A minibinder against a carboxymuconolactone decarboxylase family protein

The binder covers a largely nonpolar patch on a carboxymuconolactone decarboxylase family protein from Phycisphaerae, where two helices and nearby loops expose side chains and backbone. All complexes here are models, and all outcomes are computed from them rather than measured.

Target: MSRLPIQDLQSTTGPNKQIYDALQKMLGTVPNMARVMGNSPAVLQAWAQFNGTLGSAKLPAKTREQIALLTAENNACDYCLSAHTAIGKLVGLKQDEIDAARDGLSGDARTSASLAFAQAVIDSKGGVSDDDFAAAKEAGLSDAELAEVVAAVALNVFTNYFNRAFGVDVDFPAVHARKAALAV

Starting binder: SLSIEEKKEKALSLHRDIMKLMRKHGDPPIGNVAKIAYGFIKNGPDEQIDPSLDYLEEELEELERR

Computed backbone of the complex, before any changes:
């Protein structure tokens, strides 16, 4: 049960309509998160542009979904885990790769390095140690990829916080965080 | 192996069958993923076609078992 209204797609006008039309065309549906974000056209636009621009990143789509799964697990966001499990499959992640990503693990060396750096960013709230930064460089992550990992974590923290703060109703097959949302 | 156009035609058929079963049994979350999978096949990058098509095939089989 969402704490904010879900926007009605048929009566939507202005900047929200353009974004909802694009999502409808691309995805065949407008996810509940986007319909709640539309209570602020600025928030919906910020998410759409941030998410959309990262689509051209050097990090592969699979790796970006793995970072999303890791971040969502760390923030105990069931909506986000549910959505990214579904999208992860559609971009080619197998279930065992999805499960591993939630723990920061991958059998692919470059993906593993990206997840390790993402975990370091999450654990330090951006204050990555010299050792962790050096390890990421030695593993072969480029300057662009390092920047993209930070951006991908921040994007997902944004959506994790949004979905949790407003109790956005899950409209994907449900996946529950293994790390308790008992951060309190 | 199927051409890209043959894969898109197969995806349309699978999508229709899934939507018919969704109207009959009701499962909105699975219906949403099927819509996204079809959207990725129609409008997304070519490398997403095969995994999205695999999803549609697996989901139809699962729904038919219910």
């Amino acid at each position: 049960m969402s704490r904010l209204p879900i926007q009605d797609l048929q009566s939507t006008t202005g900047p929200n309509k353009q974004i909802y039309d694009a999502l409808q065309k691309m995805l065949g549906t407008v996810p509940n998160m986007a319909r709640v974000m539309g209570n602020s056209p600025a928030v919906l636009q910020a998410w759409a542009q941030f998410n959309g621009t990262l689509g051209s990143a050097k990090l592969p789509a699979k790796t970006r979904e793995q970072i999303a799964l890791l971040t969502a697990e760390n923030n105990a966001c069931d909506y986000c885990l549910s959505a990214h499990t579904a999208i992860g499959k559609l971009v080619g992640l197998k279930q065992d790769e999805i499960d591993a990503a939630r723990d920061g693990l991958s059998g692919d060396a470059r993906t593993s390095a990206s997840l390790a750096f993402a975990q370091a960013v999450i654990d330090s709230k951006g204050g990555v140690s010299d050792d962790d930064f050096a390890a990421a460089k030695e593993a072969g992550l480029s300057d662009a990829e390092l920047a993209e990992v930070v951006a991908a974590v921040a994007l997902n923290v944004f959506t994790n916080y949004f979905n949790r703060a407003f109790g956005v109703d899950v409209d994907f097959p449900a996946v529950h965080a293994r790390k308790a949302a008992l951060a309190v | 192996s199927l051409s890209i156009e043959e894969k898109k035609e197969k995806a349309l058929s699978l999508h229709r069958d899934i939507m018919k079963l969704m109207r009959k049994h009701g499962d909105p979350p699975i219906g949403n993923v099927a819509k996204i999978a079809y959207g990725f096949i129609k409008n997304g990058p070519d490398e997403q076609i095969d995994p999205s098509l695999d999803y549609l095939e697996e989901e139809l089989e699962e729904l038919e078992r219910r």

The 66-residue binder lays its helix 2 across target L27, I87, L90 and F172, and its helix 3 beside target L90 and V91. Mutations always refer to the binder. Each design is made from and compared with the template, the best sequence so far, which at first is the starting binder.

1. N32K+G39P+F40W+Y55F is far inferior by the score, and no reliable complex emerges. In the template, N32 hydrogen-bonds to the backbone of target D171, F40 rests on target L27, I87 and L90, and Y55 meets target L90. Proline at 39 may distort helix 2, but its effect cannot be separated from the rest.

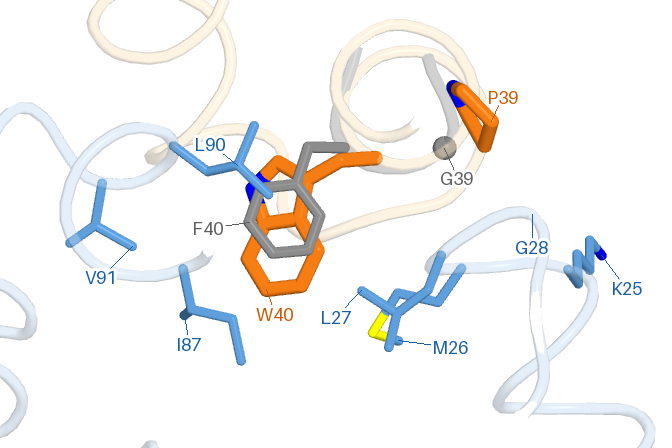
Binder F40W and G39P near target M26, L27, I87 and L90, with old side chains gray, new ones orange and target residues blue. These views use one predicted model apiece and draw its polar contacts as dashes; the text counts only contacts that most of the models share.

2. I36N gives much lower predicted affinity. I36, in helix 2, lies against target L27, T29, I87, L90 and F172 and forms a backbone hydrogen bond with that L27. The variant cannot be placed confidently, probably because a polar amide suits these oily surroundings poorly.

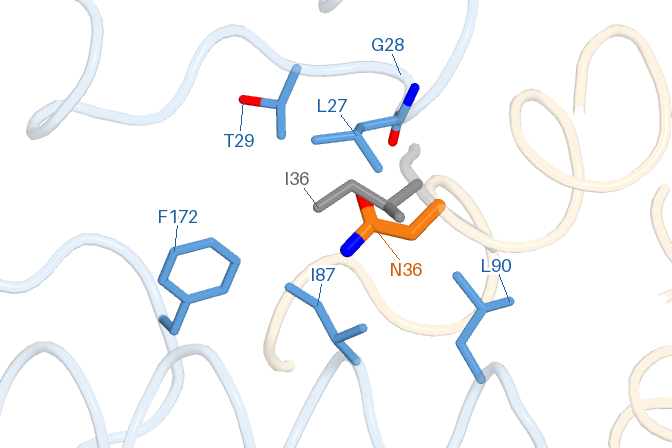
Binder I36N beside target L27, I87, L90 and F172.

3. With I30F+N32L+N43E+Y55A, predicted affinity falls steeply and the binding mode is uncertain. The mutations replace both helix 2 asparagines that bond to target backbone, N32 at D171 and N43 at K25. They also shrink a contact with target L90 and enlarge a residue that only grazes target P173. Any of these could contribute.

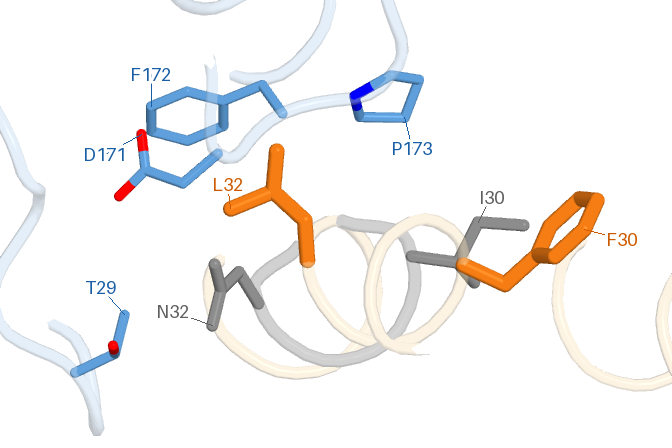
Binder N32L and I30F, laid onto the template's pose, near target D171, F172 and P173.

4. S52E is greatly inferior by the score and yields no dependable pose. S52, in helix 3, hydrogen-bonds to the backbone of target L90. Glutamate is longer and cannot donate such a bond, a likely source of the loss.

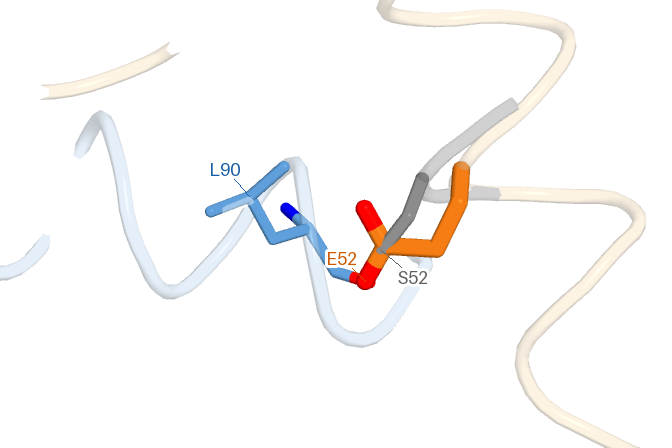
Binder S52E next to target L90.

5. For I36E, predicted affinity is far lower, with no trustworthy placement. A carboxylate replaces the isoleucine amid target L27, I87, L90 and F172. Stripping water from a charge is costly, so this again suggests a need for hydrocarbon here.

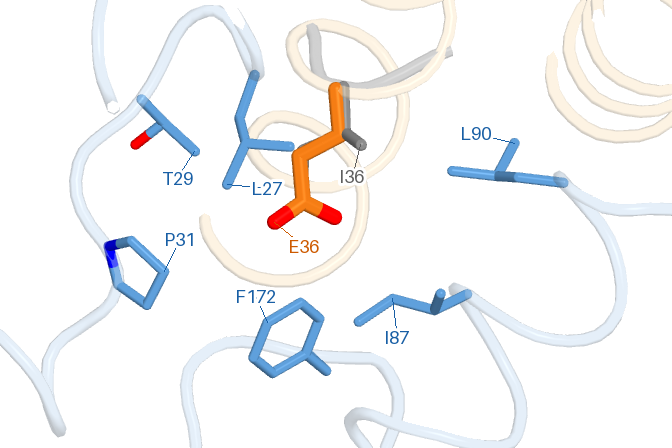
Binder I36E among target L27, I87, L90 and F172.

6. Q48D is superior by the score and becomes the template. Q48, in helix 3, leans on target V91, whereas the shorter aspartate only brushes target L90 and V91. These contacts do not explain the gain.

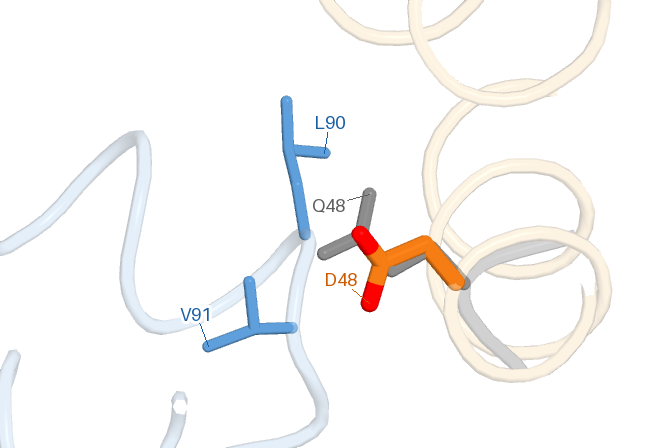
Binder Q48D near target L90 and V91.

7. I36V+D48V leaves predicted affinity about level, and the template stays. V36 keeps the backbone bond to target L27 and contact with target L27 and L90, but no longer reaches target T29, I87 or F172. V48 settles against target V91. Either both mutations are mild or their effects cancel.

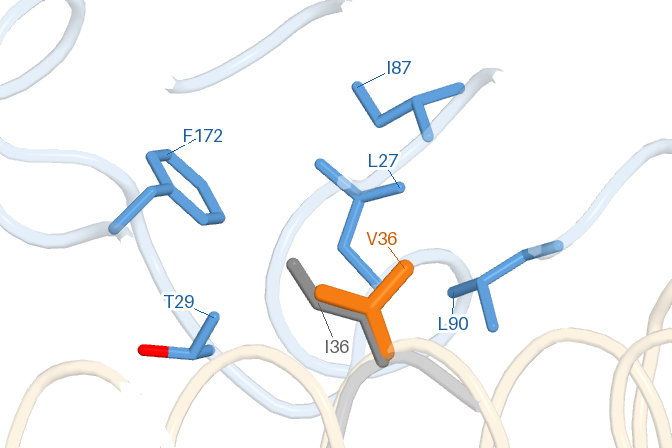
Binder I36V facing target L27, I87, L90 and F172.

8. N32G+N43T is far inferior by the score, and its pose is unresolved. Both amides that bond to the target backbone, at D171 and K25, are removed. Glycine offers no substitute and can loosen a helix, while threonine has less reach. Which loss matters more is unknown.

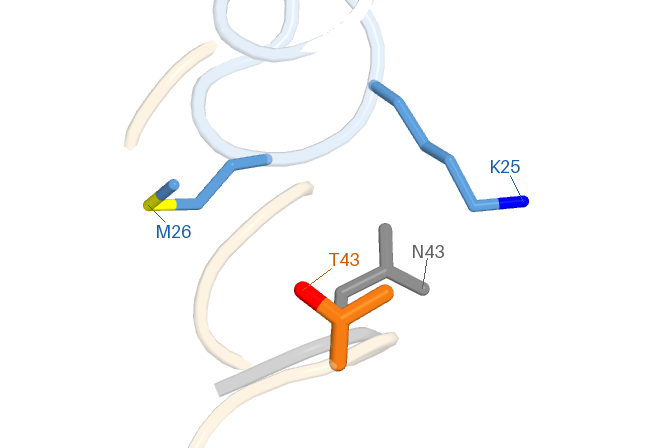
Binder N43T near target K25 and M26.

9. Predicted affinity is much lower for P29R+D48E+S52E. R29 keeps proline's contacts with target D171, F172 and P173, while E48 has no stable partner. E52 touches target L90 without the serine's hydrogen bond, and binder P51 slips off that leucine. New contacts from binder N32 to target T29 and binder N43 to target M26 evidently do not compensate. The result agrees with design 4.

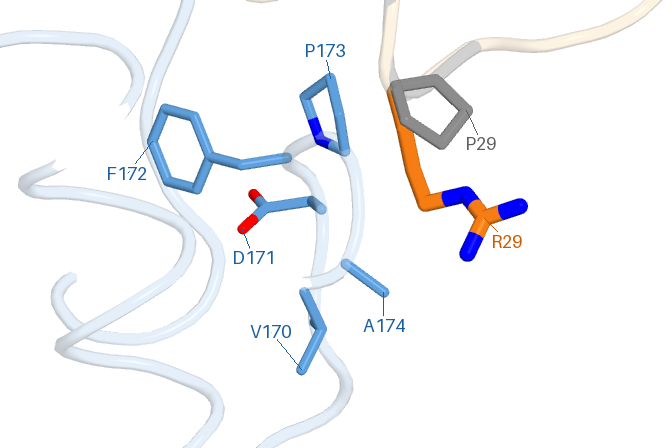
Binder P29R beside target D171, F172 and P173.

10. R23E+I30V raises predicted affinity and is carried forward. Position 23, in helix 1, has no lasting target contact in either form, and V30 skims target P173 as isoleucine does. Binder N32 gains contact with target T29, but the cause of the improvement remains unclear.

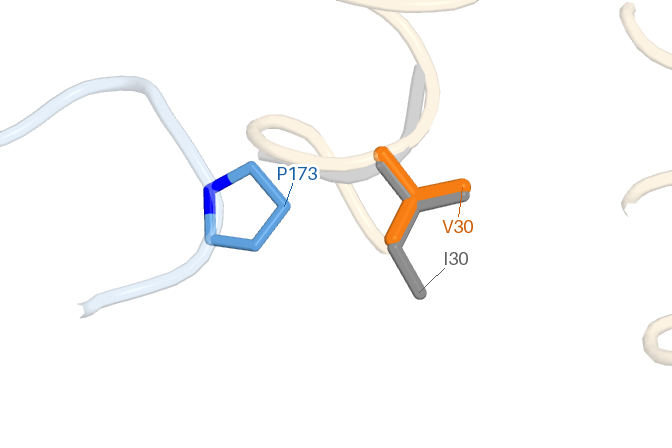
Binder I30V near target P173.

11. D46E is essentially equal by the score and is not kept. This helix 3 position makes no persistent target contact with either acid, so little effect is to be expected.

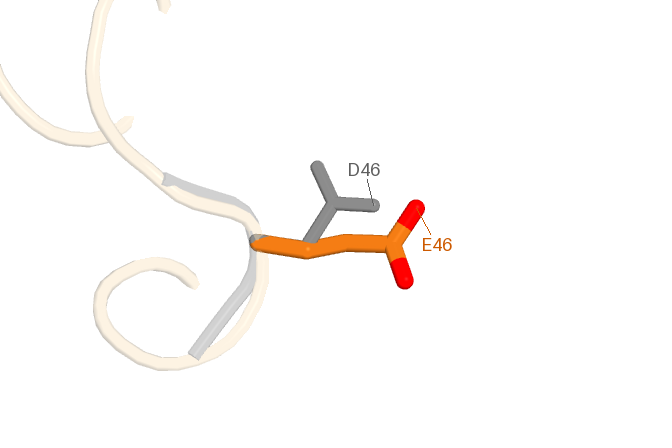
Binder D46E, with no target residue close enough to draw.

12. I36P+A37V+D48N+P51A sharply lowers predicted affinity, leaving no credible pose. Proline lacks the amide hydrogen that a helix needs, and it replaces the central I36. The design also enlarges A37, which abuts target L90, and removes the P51 ring from target L90, V91 and G92. Damage to helix 2 is plausible but not isolated.

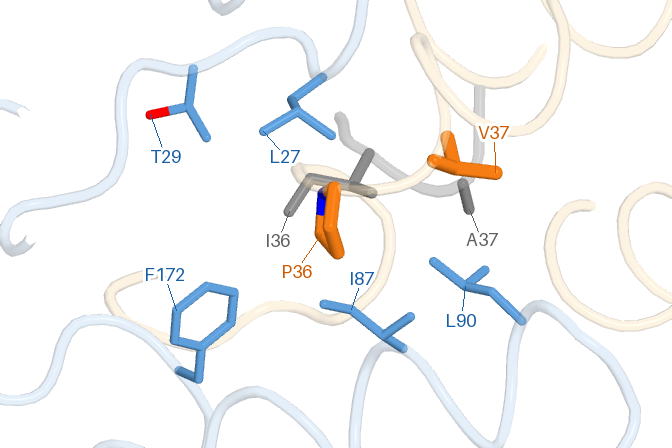
Binder I36P and A37V near target L27, I87 and L90.

13. I36M+G39A+D48Y is superior by the score and is the new template. Flexible, nonpolar M36 still meets target L27, I87, L90 and F172, though the backbone bond goes and binder positions 32 and 36 both leave target T29. A39 sets a methyl group on target L27, where glycine only grazes target M26. Y48 reaches target A61 and V91, and binder N43 adds contact with target K25. Broader nonpolar coverage may explain the shared gain.

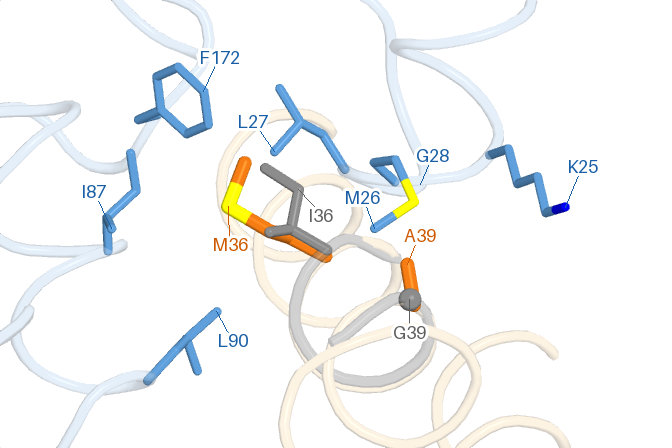
Binder I36M and G39A beside target L27, I87, L90 and F172.

14. K35E+M36G+A39L has far lower predicted affinity, and the model finds no convincing arrangement. Glycine removes the side chain that spans target L27, I87, L90 and F172. Leucine may also crowd target L27, and the charge beside target G28 is reversed.

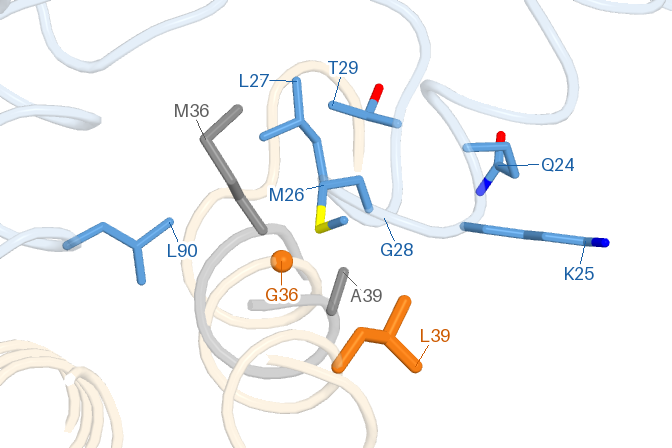
Binder M36G and A39L near target M26, L27 and L90.

15. By the score, P29I+A37M+F40W+Y55F is greatly inferior, with no secure pose. It alters the proline on target F172 and P173 and three residues around target L90. All the replacements are hydrophobic, which suggests that shape matters too. F40W and Y55F also occur in design 1, but neither is tested alone.

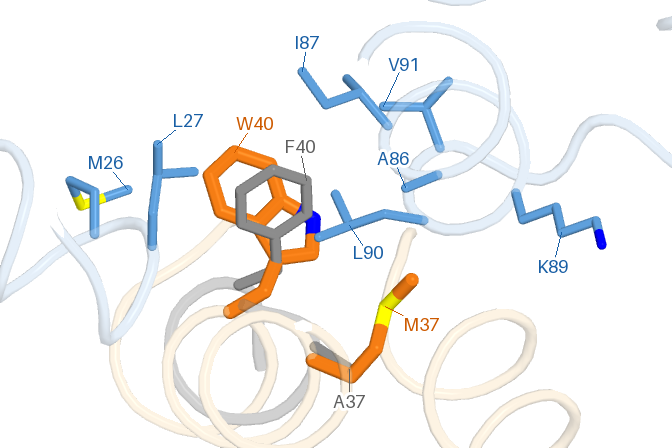
Binder F40W and A37M near target L27, I87 and L90.

16. P29K+V33I+K35Q+P51F brings a large drop in predicted affinity. K29 and Q35 retain their predecessors' contacts, but I33 gives up target A86 and L90, and F51 leaves that leucine too. Binder A37, F40 and Y48 lose target L90, I87 and A61, respectively. Although binder M36 gains target T29 and binder Y55 gains target A86 and K89, the central packing appears to loosen.

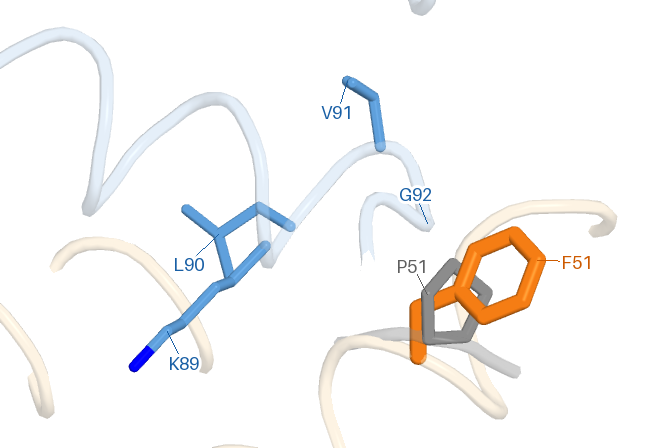
Binder P51F near target L90, V91 and G92.

17. With M22V+K35R+D54E+Y55W, predicted affinity is higher, and all these mutations are kept. Position 22 stays off the interface, and R35 lies on target G28 as lysine does. In helix 3, E54 forms a salt bridge with target K94 that the shorter aspartate lacks, while W55 covers target K89 as well as L90. These additions are plausible contributors, though neither is isolated.

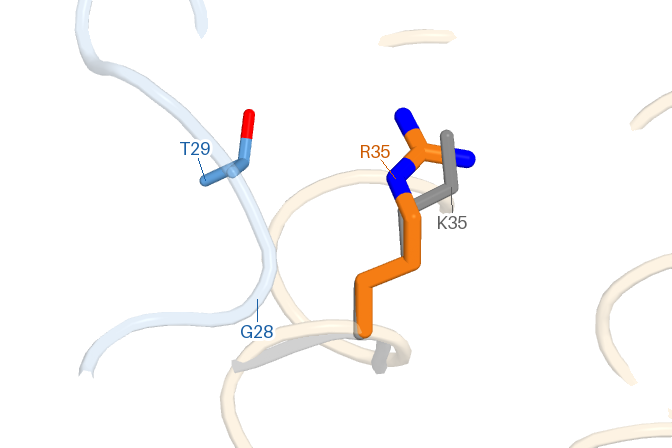
Binder K35R beside target G28 and T29.

18. A39F+P51N is far inferior by the score. F39 spreads over target K25 through G28, and binder M36 gains target T29 and a backbone bond to target L27. However, N51 keeps only target G92, binder V33 and M36 leave target L90, and binder F40 leaves target I87. The binder seems to trade central packing for contact at the edge.

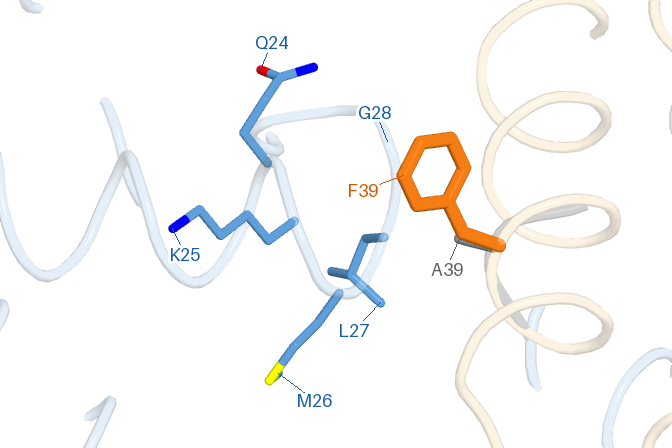
Binder A39F against target K25, M26, L27 and G28.

Design 17 is the best overall, with a confidently modeled interface and much higher predicted affinity than the start. It carries M22V+R23E+I30V+K35R+I36M+G39A+Q48Y+D54E+Y55W.

Final binder: SLSIEEKKEKALSLHRDIMKLVEKHGDPPVGNVARMAYAFIKNGPDEYIDPSLEWLEEELEELERR

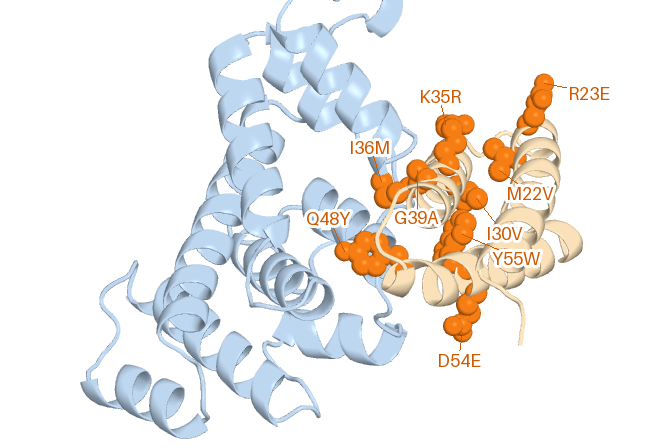
The final complex, with the target pale blue, the binder pale orange and side chains that differ from the start as orange spheres.

The predictions favor close nonpolar packing on target L27, I87, L90 and F172. Binder position 36 is central and suits methionine or isoleucine, with valine apparently tolerated. Binder V33, A37, F40 and P51 surround target L90, a small A39 meets target L27, and P29 covers target F172 and P173. Around this core, the predictions favor S52, and less directly N32 and N43, as hydrogen-bond partners for the target backbone. The best design extends the rim with aromatic Y48 and W55, keeps a basic residue at 35 and pairs E54 with target K94. They argue against asparagine or glutamate at 36 and glutamate at 52. On weaker evidence from combined mutations, they also disfavor glycine at 36, proline at 36 or 39, bulk at 37, 39 or 40, and replacing P29 or P51.